# A helical minibinder against bacterial initiation factor IF-1

This site on bacterial translation initiation factor IF-1 posed a mixed chemical problem. Hydrophobic side chains from its strands and loops lay among glutamates and polar amides, so a binder had to meet groups that prefer burial right beside groups that prefer water. Every structure and outcome described here was computed, and none came from a binding experiment.

Target sequence: MAKEENIEVQGTILETLPNAMFRVELENGQVILAYVSGKMRMHFIKILPGDKVTIELSPYDLTKGRITYRFK

Starting minibinder, 91 residues: SIDEAVEALAEKMDKKDRRDFRAIYALQKQYPKVESKEEKKNIIFLIKLLMRRIGKKHKDEIRALFDLMREKFGDSELFKELEKAYKEVFQ

A model of the two together, with the target as the first chain:
Amino acid sequence: MAKEENIEVQGTILETLPNAMFRVELENGQVILAYVSGKMRMHFIKILPGDKVTIELSPYDLTKGRITYRFK
Amino acid sequence: SIDEAVEALAEKMDKKDRRDFRAIYALQKQYPKVESKEEKKNIIFLIKLLMRRIGKKHKDEIRALFDLMREKFGDSELFKELEKAYKEVFQ
């Protein structure tokens, strides 16, 4: 039930922030904060403004998302 | 229980759609718990996105979920938004 309720959405990186945080714009224009998954950090994946990403959200805390994939 | 009824509906779906369907249920439960208009709008946005991703093949199960929640929690601002969303996505 718990982990089986997480939501995958796509967004575009607007801005890099300190501590590996990012502002990400969703399809509806809403902006959320997101951080990079441990797996992506382990593979040294760089994320820049304009990049398309997949974000994982918990329905119980929609103020932050976890970036799990970078397209291209 | 309502949880059991929701799971019975979810089991009619493949693995990917079940995850999205369960997320719709969770988002409906969260709606009355958040206070800001912005958070409420984000919940409705996510419900609509998930409904589109599941698609028309399970529109009846989504309707049933909305009806179950309405019966348990009564009519509210949420269910006005959900009716509007249902029409927008599936009409």
């Amino acid at each position: 039930m718990a982990k089986e309720e997480n939501i995958e959405v796509q967004g575009t990186i607007l801005e890099t922030l300190p501590n590996a945080m990012f502002r990400v714009e969703l399809e509806n224009g809403q902006v959320i904060l997101a951080y990079v998954s441990g797996k992506m950090r382990m593979h040294f994946i760089k994320i820049l403004p304009g990049d398309k990403v997949t974000i994982e959200l918990s329905p119980y805390d929609l103020t932050k998302g976890r970036i799990t994939y970078r397209f291209k | 229980s309502i949880d059991e009824a929701v799971e019975a509906l979810a089991e009619k779906m493949d693995k990917k759609d079940r995850r999205d369907f369960r997320a719709i249920y969770a988002l409906q439960k969260q709606y009355p718990k958040v206070e800001s208009k912005e958070e409420k709008k984000n919940i409705i946005f996510l419900i609509k996105l998930l409904m589109r991703r599941i698609g028309k093949k399970h529109k009846d199960e989504i309707r049933a979920l909305f009806d179950l929640m309405r019966e348990k929690f009564g009519d509210s601002e949420l269910f006005k938004e959900l009716e509007k969303a249902y029409k927008e996505v599936f009409q």

The binder met the target with helices 2 and 3. Its A23, L27, L46 and L50 gathered around target I7, while its A26 and Q30 faced the target loop carrying P59 and Y60. At one edge, binder R19 and R22 formed salt bridges with target glutamates. At another, binder N42 lay against target Q30, and binder F45 against target E27 and N28. All mutations below were in the binder, and each design was made from, and compared with, the running best.

## Helix 2 and its neighbours

The first design combined Y25I, L27A and L50E, and the modelled interaction got much weaker. No reliable bound arrangement emerged. Binder L27 had covered target I7, P59 and L62, and binder L50 had also met target I7, whereas binder Y25 had no consistent partner. Trimming one leucine and putting a charge in place of another probably spoiled the hydrophobic contact, though the effects could not be separated.

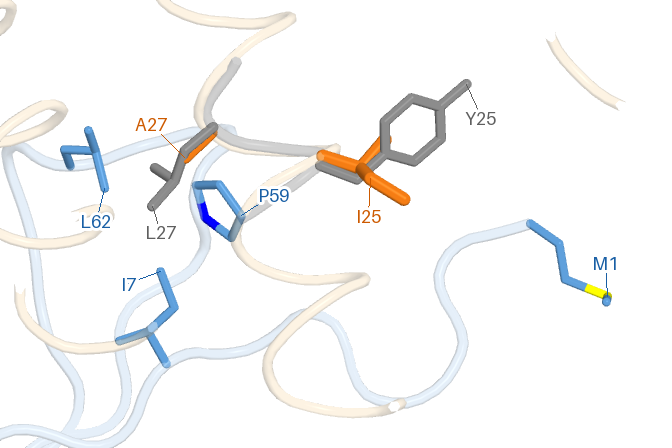
L27A and Y25I with target M1, I7, P59 and L62, showing old side chains in gray, new ones in orange and target residues in blue. Here and below, any dashes link polar atoms that lie close in one sampled model; the description keeps to bonds found in a majority of the models.

R19Y weakened the modelled interaction. The arginine had formed salt bridges with target E8 and E56 and a hydrogen bond to the backbone of target N6. Tyrosine only rested against target E4, which suggested that a rigid ring was a poor substitute for a flexible hydrogen-bond donor here.

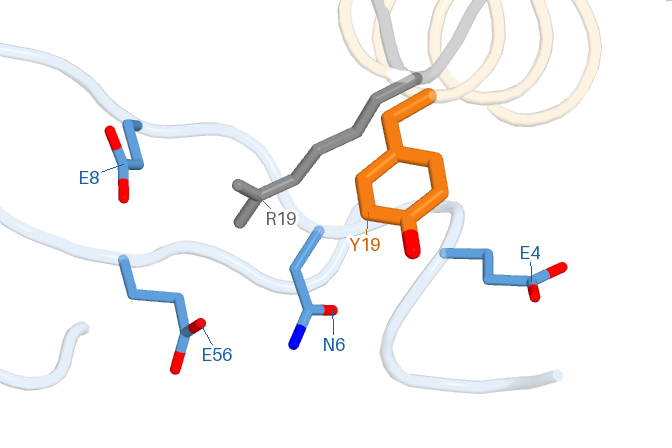
R19Y with target E4, N6, E8 and E56.

With F21Y, L27A and R53K, the modelled interaction became far weaker, and the binder could not be placed with confidence. Binder F21 had made no lasting contact, but binder R53 had hydrogen-bonded to the backbone of target E8. Shortening the leucine over target I7, P59 and L62 was again a plausible cause, although L27A was never tested alone.

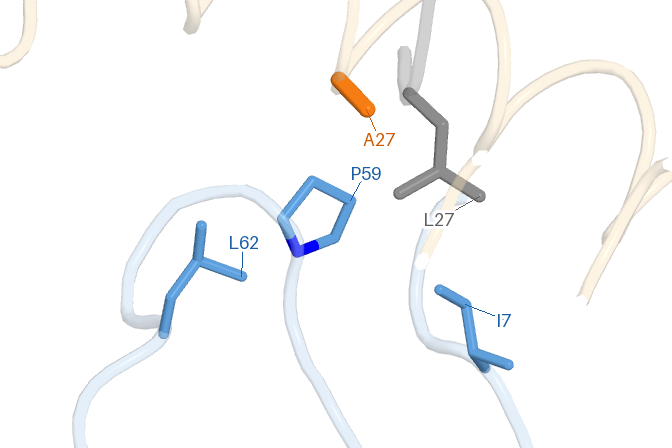
L27A with target I7, P59 and L62.

A26F by itself made the modelled interaction much weaker. The alanine had nestled against target E5, P59 and Y60, and with phenylalanine there was no dependable binding geometry. The helix probably passed too close to these loops to accommodate a phenyl ring comfortably.

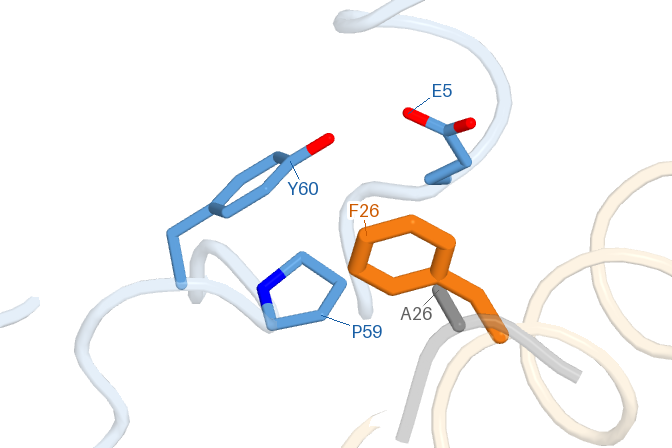
A26F with target E5, P59 and Y60.

## The periphery and the face of helix 2

I2L, P32L and K41S together strengthened the modelled interaction, and this design became the running best. Binder K41 had only grazed target Q30, and none of the new side chains contacted the target consistently. Nearby, binder N42 gained a hydrogen bond to target N28. Replacing a proline may have steadied helix 2, but the contacts did not show which mutation helped.

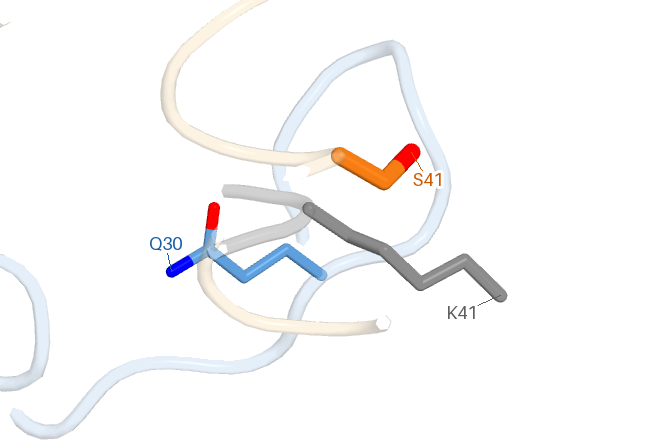
K41S with target Q30.

Adding A26I, L27K and F45W left the modelled interaction far weaker, with no trustworthy placement of the binder. Before the change, binder A26 had touched target P59, binder L27 had covered target I7, P59 and L62, and binder F45 had lain along target E27 and N28. A branched side chain in a close space or a charge on the hydrophobic patch could have been responsible, but no mutation was isolated here.

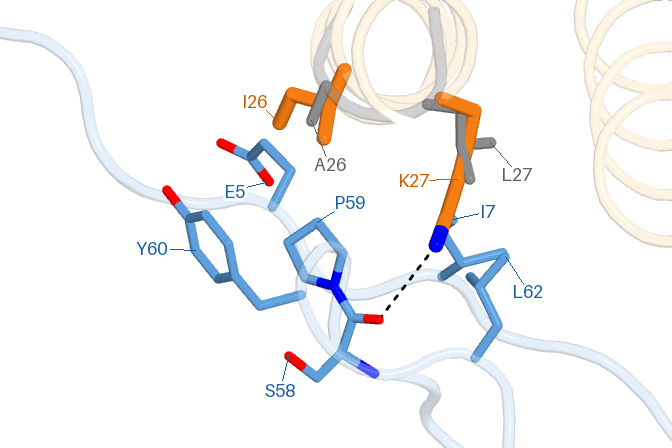
L27K and A26I with target E5, I7, S58, P59, Y60 and L62.

The design carrying R22Y, A23N and I43M had a much weaker modelled interaction. The asparagine kept alanine's contact with target I7 and hydrogen-bonded to the backbone of target E5, while the methionine stayed on target L62. Binder R22 had brushed target E4 and E5, but the tyrosine met target M1, as did binder V6, E7 and Y25. Hydrogen bonds from binder R19 to target K3 and from binder N42 to target N28 disappeared. New contacts with a probably mobile chain end seemed to be poor compensation.

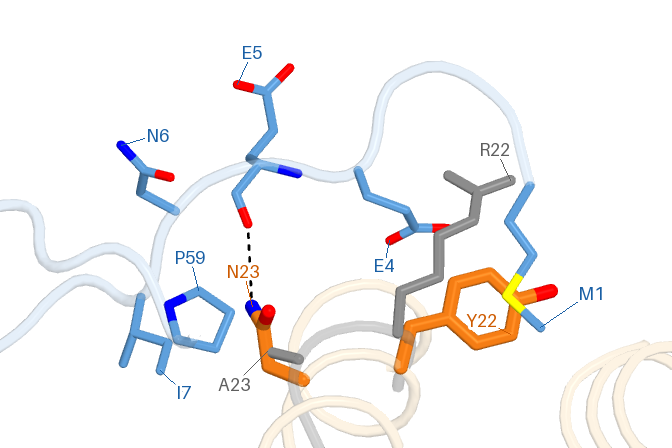
A23N and R22Y with target M1, E4, E5, N6, I7 and P59.

## The acidic rim

R19H weakened the modelled interaction greatly. In the running best, the arginine had paired with target E8 and E56 and hydrogen-bonded to the target backbone at K3 and N6. Histidine, shorter and mostly neutral, bonded to the backbone at target E4 and N6 and made no salt bridges. Whether these differences accounted for so large a drop was unclear.

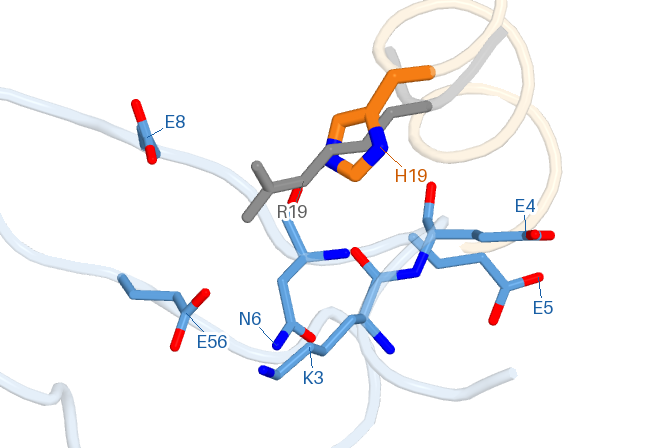
R19H with target K3, E4, E5, N6, E8 and E56.

After L49E, the modelled interaction was much weaker. The leucine had made only glancing contact with target V9, so there was little packing to lose. The glutamate, however, sat close to target E27, making repulsion between the negative charges the likely explanation.

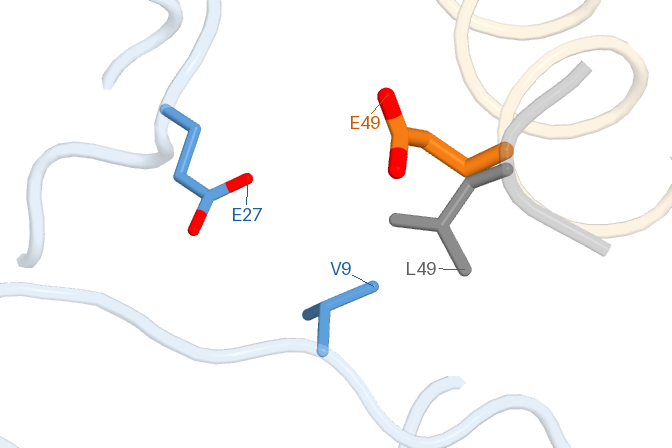
L49E with target V9 and E27.

R19Q left the modelled interaction essentially unchanged, and the running best kept its arginine. Glutamine retained the contact with target E4 and the hydrogen bond to the backbone of target N6, without the salt bridges to target E8 and E56. Loss of charge alone therefore could not explain the tyrosine and histidine results. A flexible polar side chain may simply have fitted this position better than a ring.

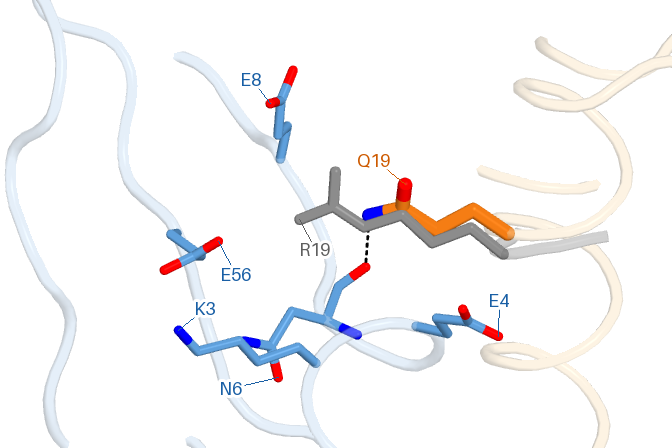
R19Q with target K3, E4, N6, E8 and E56.

## Around target I7 and L62

L50F produced a far weaker modelled interaction. Leucine had sat against target I7, and the phenylalanine design had no convincing bound position. Since both residues are hydrophobic, the difficulty probably lay in the size and flat shape of the ring.

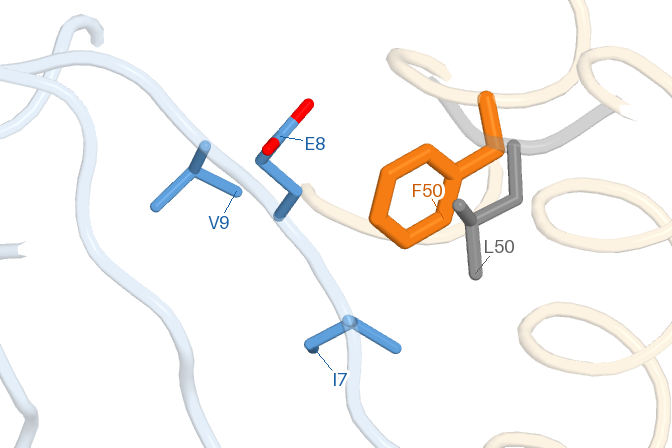
L50F with target I7, E8 and V9.

With L27W, the modelled interaction got much weaker. Tryptophan kept the leucine's contacts with target I7 and P59 but exchanged target L62 for L57 and S58, and the binder moved on the target. Binder R19 lost its salt bridge to target E56, binder A23 left target I7, and binder N42 lost its hydrogen bond to target N28. The indole apparently made room for itself at the expense of the surrounding interface.

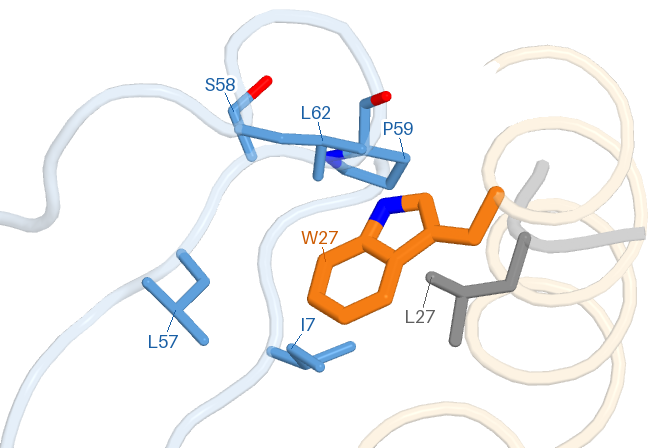
L27W with target I7, L57, S58, P59 and L62.

Combining N42Y, I43L and L50V sharply weakened the modelled interaction. The tyrosine stayed on target Q30 and reached target L62, giving up the hydrogen bond to target N28. The new leucine and valine kept their predecessors' partners, target L62 and I7 respectively. Although contacts appeared at the margin, binder L27 lost target L62, and binder L46 lost target I7 and L62. Looser packing at the centre may have outweighed those gains, with no single mutation identifiable as the cause.

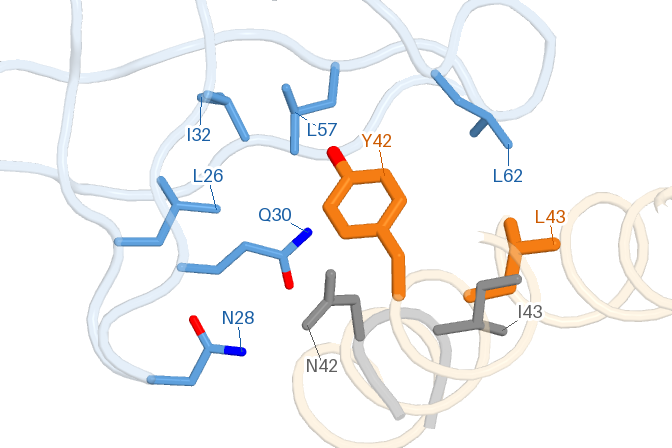
N42Y and I43L with target L26, N28, Q30, I32, L57 and L62.

## The N-terminal turns of helix 3

F45W on its own made the modelled interaction stronger and was carried forward. Tryptophan lay against target E27 and N28, just as phenylalanine had, while binder A23 lost contact with target E5. The contacts offered no clear explanation, though the broader ring may have covered this loop more fully. The result also suggested that the earlier combination of F45W with A26I and L27K had suffered from its helix 2 mutations.

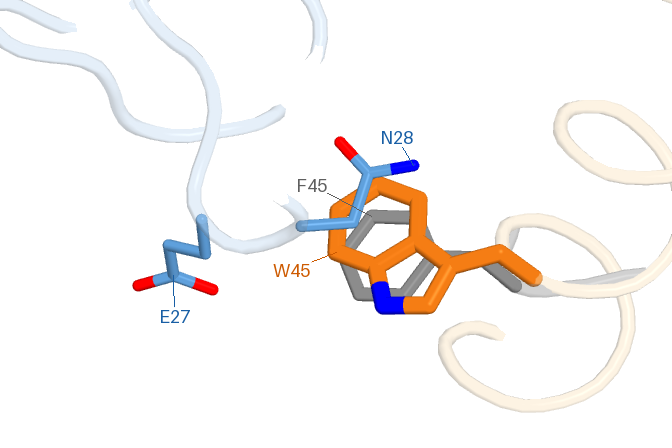
F45W with target E27 and N28.

N42F strengthened the modelled interaction further and joined the running best. The asparagine had hydrogen-bonded to target N28 and Q30. Phenylalanine gave up those bonds, remained against target Q30 and extended to target L26, L57 and L62. Elsewhere, binder A23 regained target E5 and binder L27 lost target L62. Covering the target's leucine cluster was apparently worth more than the hydrogen bonds, for which water can compete at an interface edge.

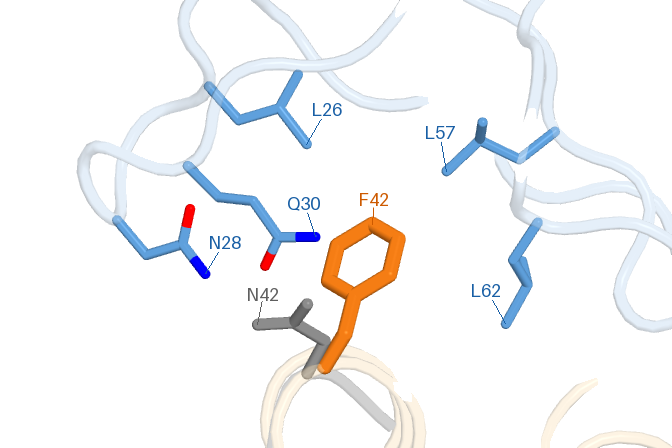
N42F with target L26, N28, Q30, L57 and L62.

E39D made no appreciable difference to the modelled interaction and was not kept. The glutamate had only skimmed target L62, and the shorter aspartate had no regular partner, consistent with a position that contributed little.

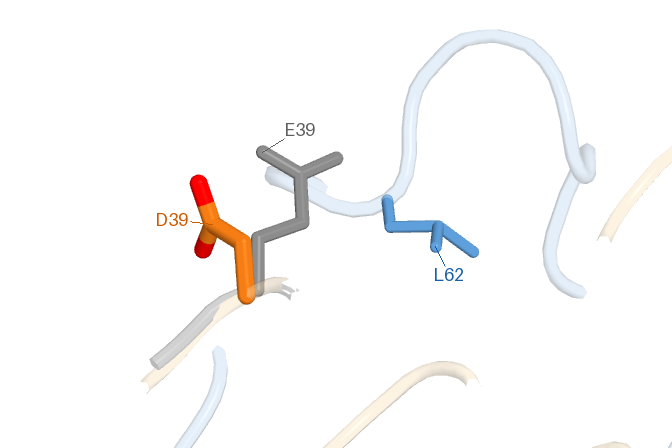
E39D with target L62.

## Across both helices

R19H, F42N and W45T together gave a much weaker modelled interaction. Histidine again formed backbone hydrogen bonds to target E4 and N6, without the salt bridge to target E8. The restored asparagine touched target Q30 but not the leucine cluster, and threonine hydrogen-bonded to target N28 while losing target E27. Binder A23 and A26 also lost contacts. The outcome agreed with the single mutations at these positions, although each share of the loss was unknown.

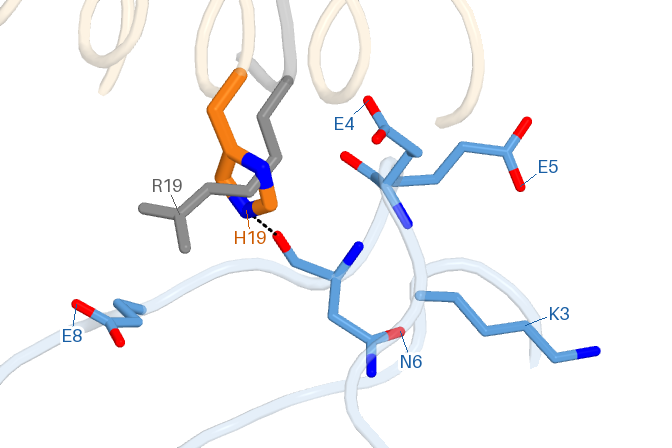
R19H with target K3, E4, E5, N6 and E8.

When R22F, I43F and W45S were introduced, the modelled interaction became far weaker. Binder position 22 traded its salt bridge with target E4 for contact with target A2, and position 43 stayed on target L62. Serine offered a hydrogen bond to target N28 in place of tryptophan's coverage of target E27 and N28. Binder A23 came away from target E5 and I7, and binder A26 from target Y60, suggesting that helix 2 was less well seated despite new contacts elsewhere.

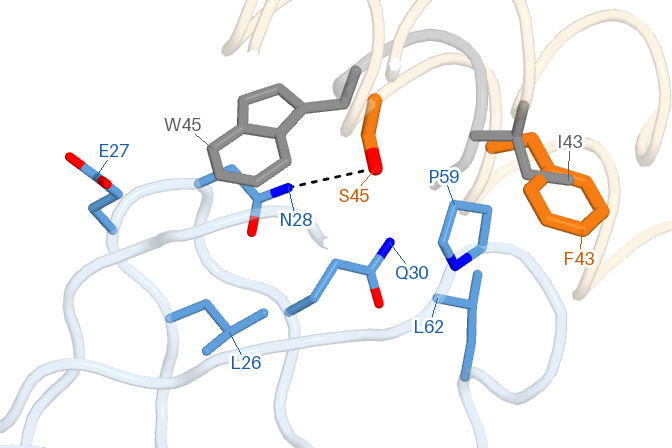
W45S and I43F with target L26, E27, N28, Q30, P59 and L62.

A design with A26H, W45S and L46F weakened the modelled interaction greatly. Histidine kept alanine's partners and added a hydrogen bond to target Y60, so a ring could be placed there, perhaps at a cost. Phenylalanine added target V9 and L26 to the leucine's partners, and serine bonded to target Q30 instead of covering target E27 and N28. Meanwhile, binder R19 lost target E4 and E8, and binder A23 lost target I7. Extra bulk may have displaced helix 2, but its effect could not be separated from the loss of the tryptophan.

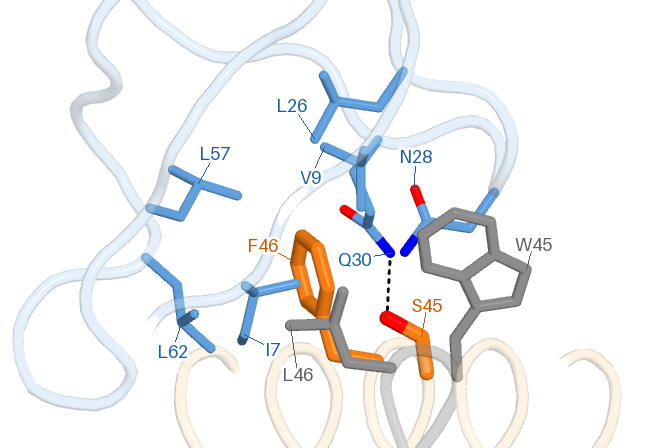
L46F and W45S with target I7, V9, L26, N28, Q30, L57 and L62.

## The interface as a whole

The best design overall carried I2L, P32L, K41S, N42F and F45W, and its modelled interaction was much stronger than that of the starting binder. Its interface was predicted with confidence.

Final sequence: SLDEAVEALAEKMDKKDRRDFRAIYALQKQYLKVESKEEKSFIIWLIKLLMRRIGKKHKDEIRALFDLMREKFGDSELFKELEKAYKEVFQ

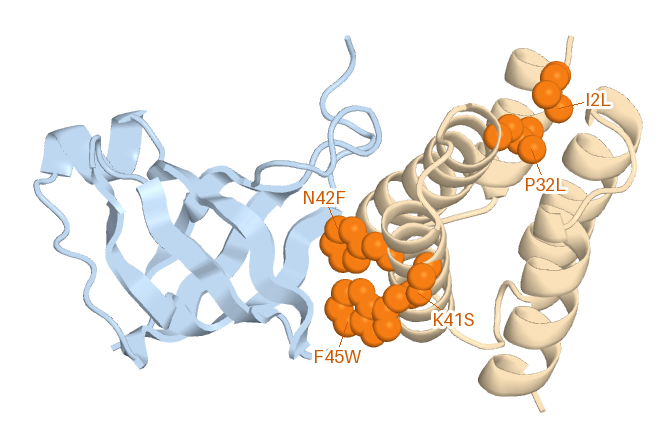
The final complex, with the target in pale blue, the binder in pale orange and the side chains that differ from the start as orange spheres.

The predictions favored a closely fitted aliphatic centre. Binder L27, L46 and L50 surrounded target I7, binder I43 met target L62, and alanines at binder positions 23 and 26 lay against the adjoining loops. Larger aromatic side chains helped on helix 3, with phenylalanine at binder position 42 over target L26, L57 and L62, and tryptophan at position 45 along target E27 and N28.

At the acidic rim, the predictions favored a flexible polar residue at binder position 19, where arginine and glutamine did about equally well. Binder R22 paired with target E4 and binder R53 bonded to the backbone of target E8, though neither was tested alone. The clearest things to avoid were phenylalanine at binder positions 26 and 50, tryptophan at 27, tyrosine or histidine at 19, and a negative charge at 49 beside target E27. Shrinking or charging binder L27 and replacing binder W45 with a small polar residue were also disfavored, on evidence that came only from combined mutations.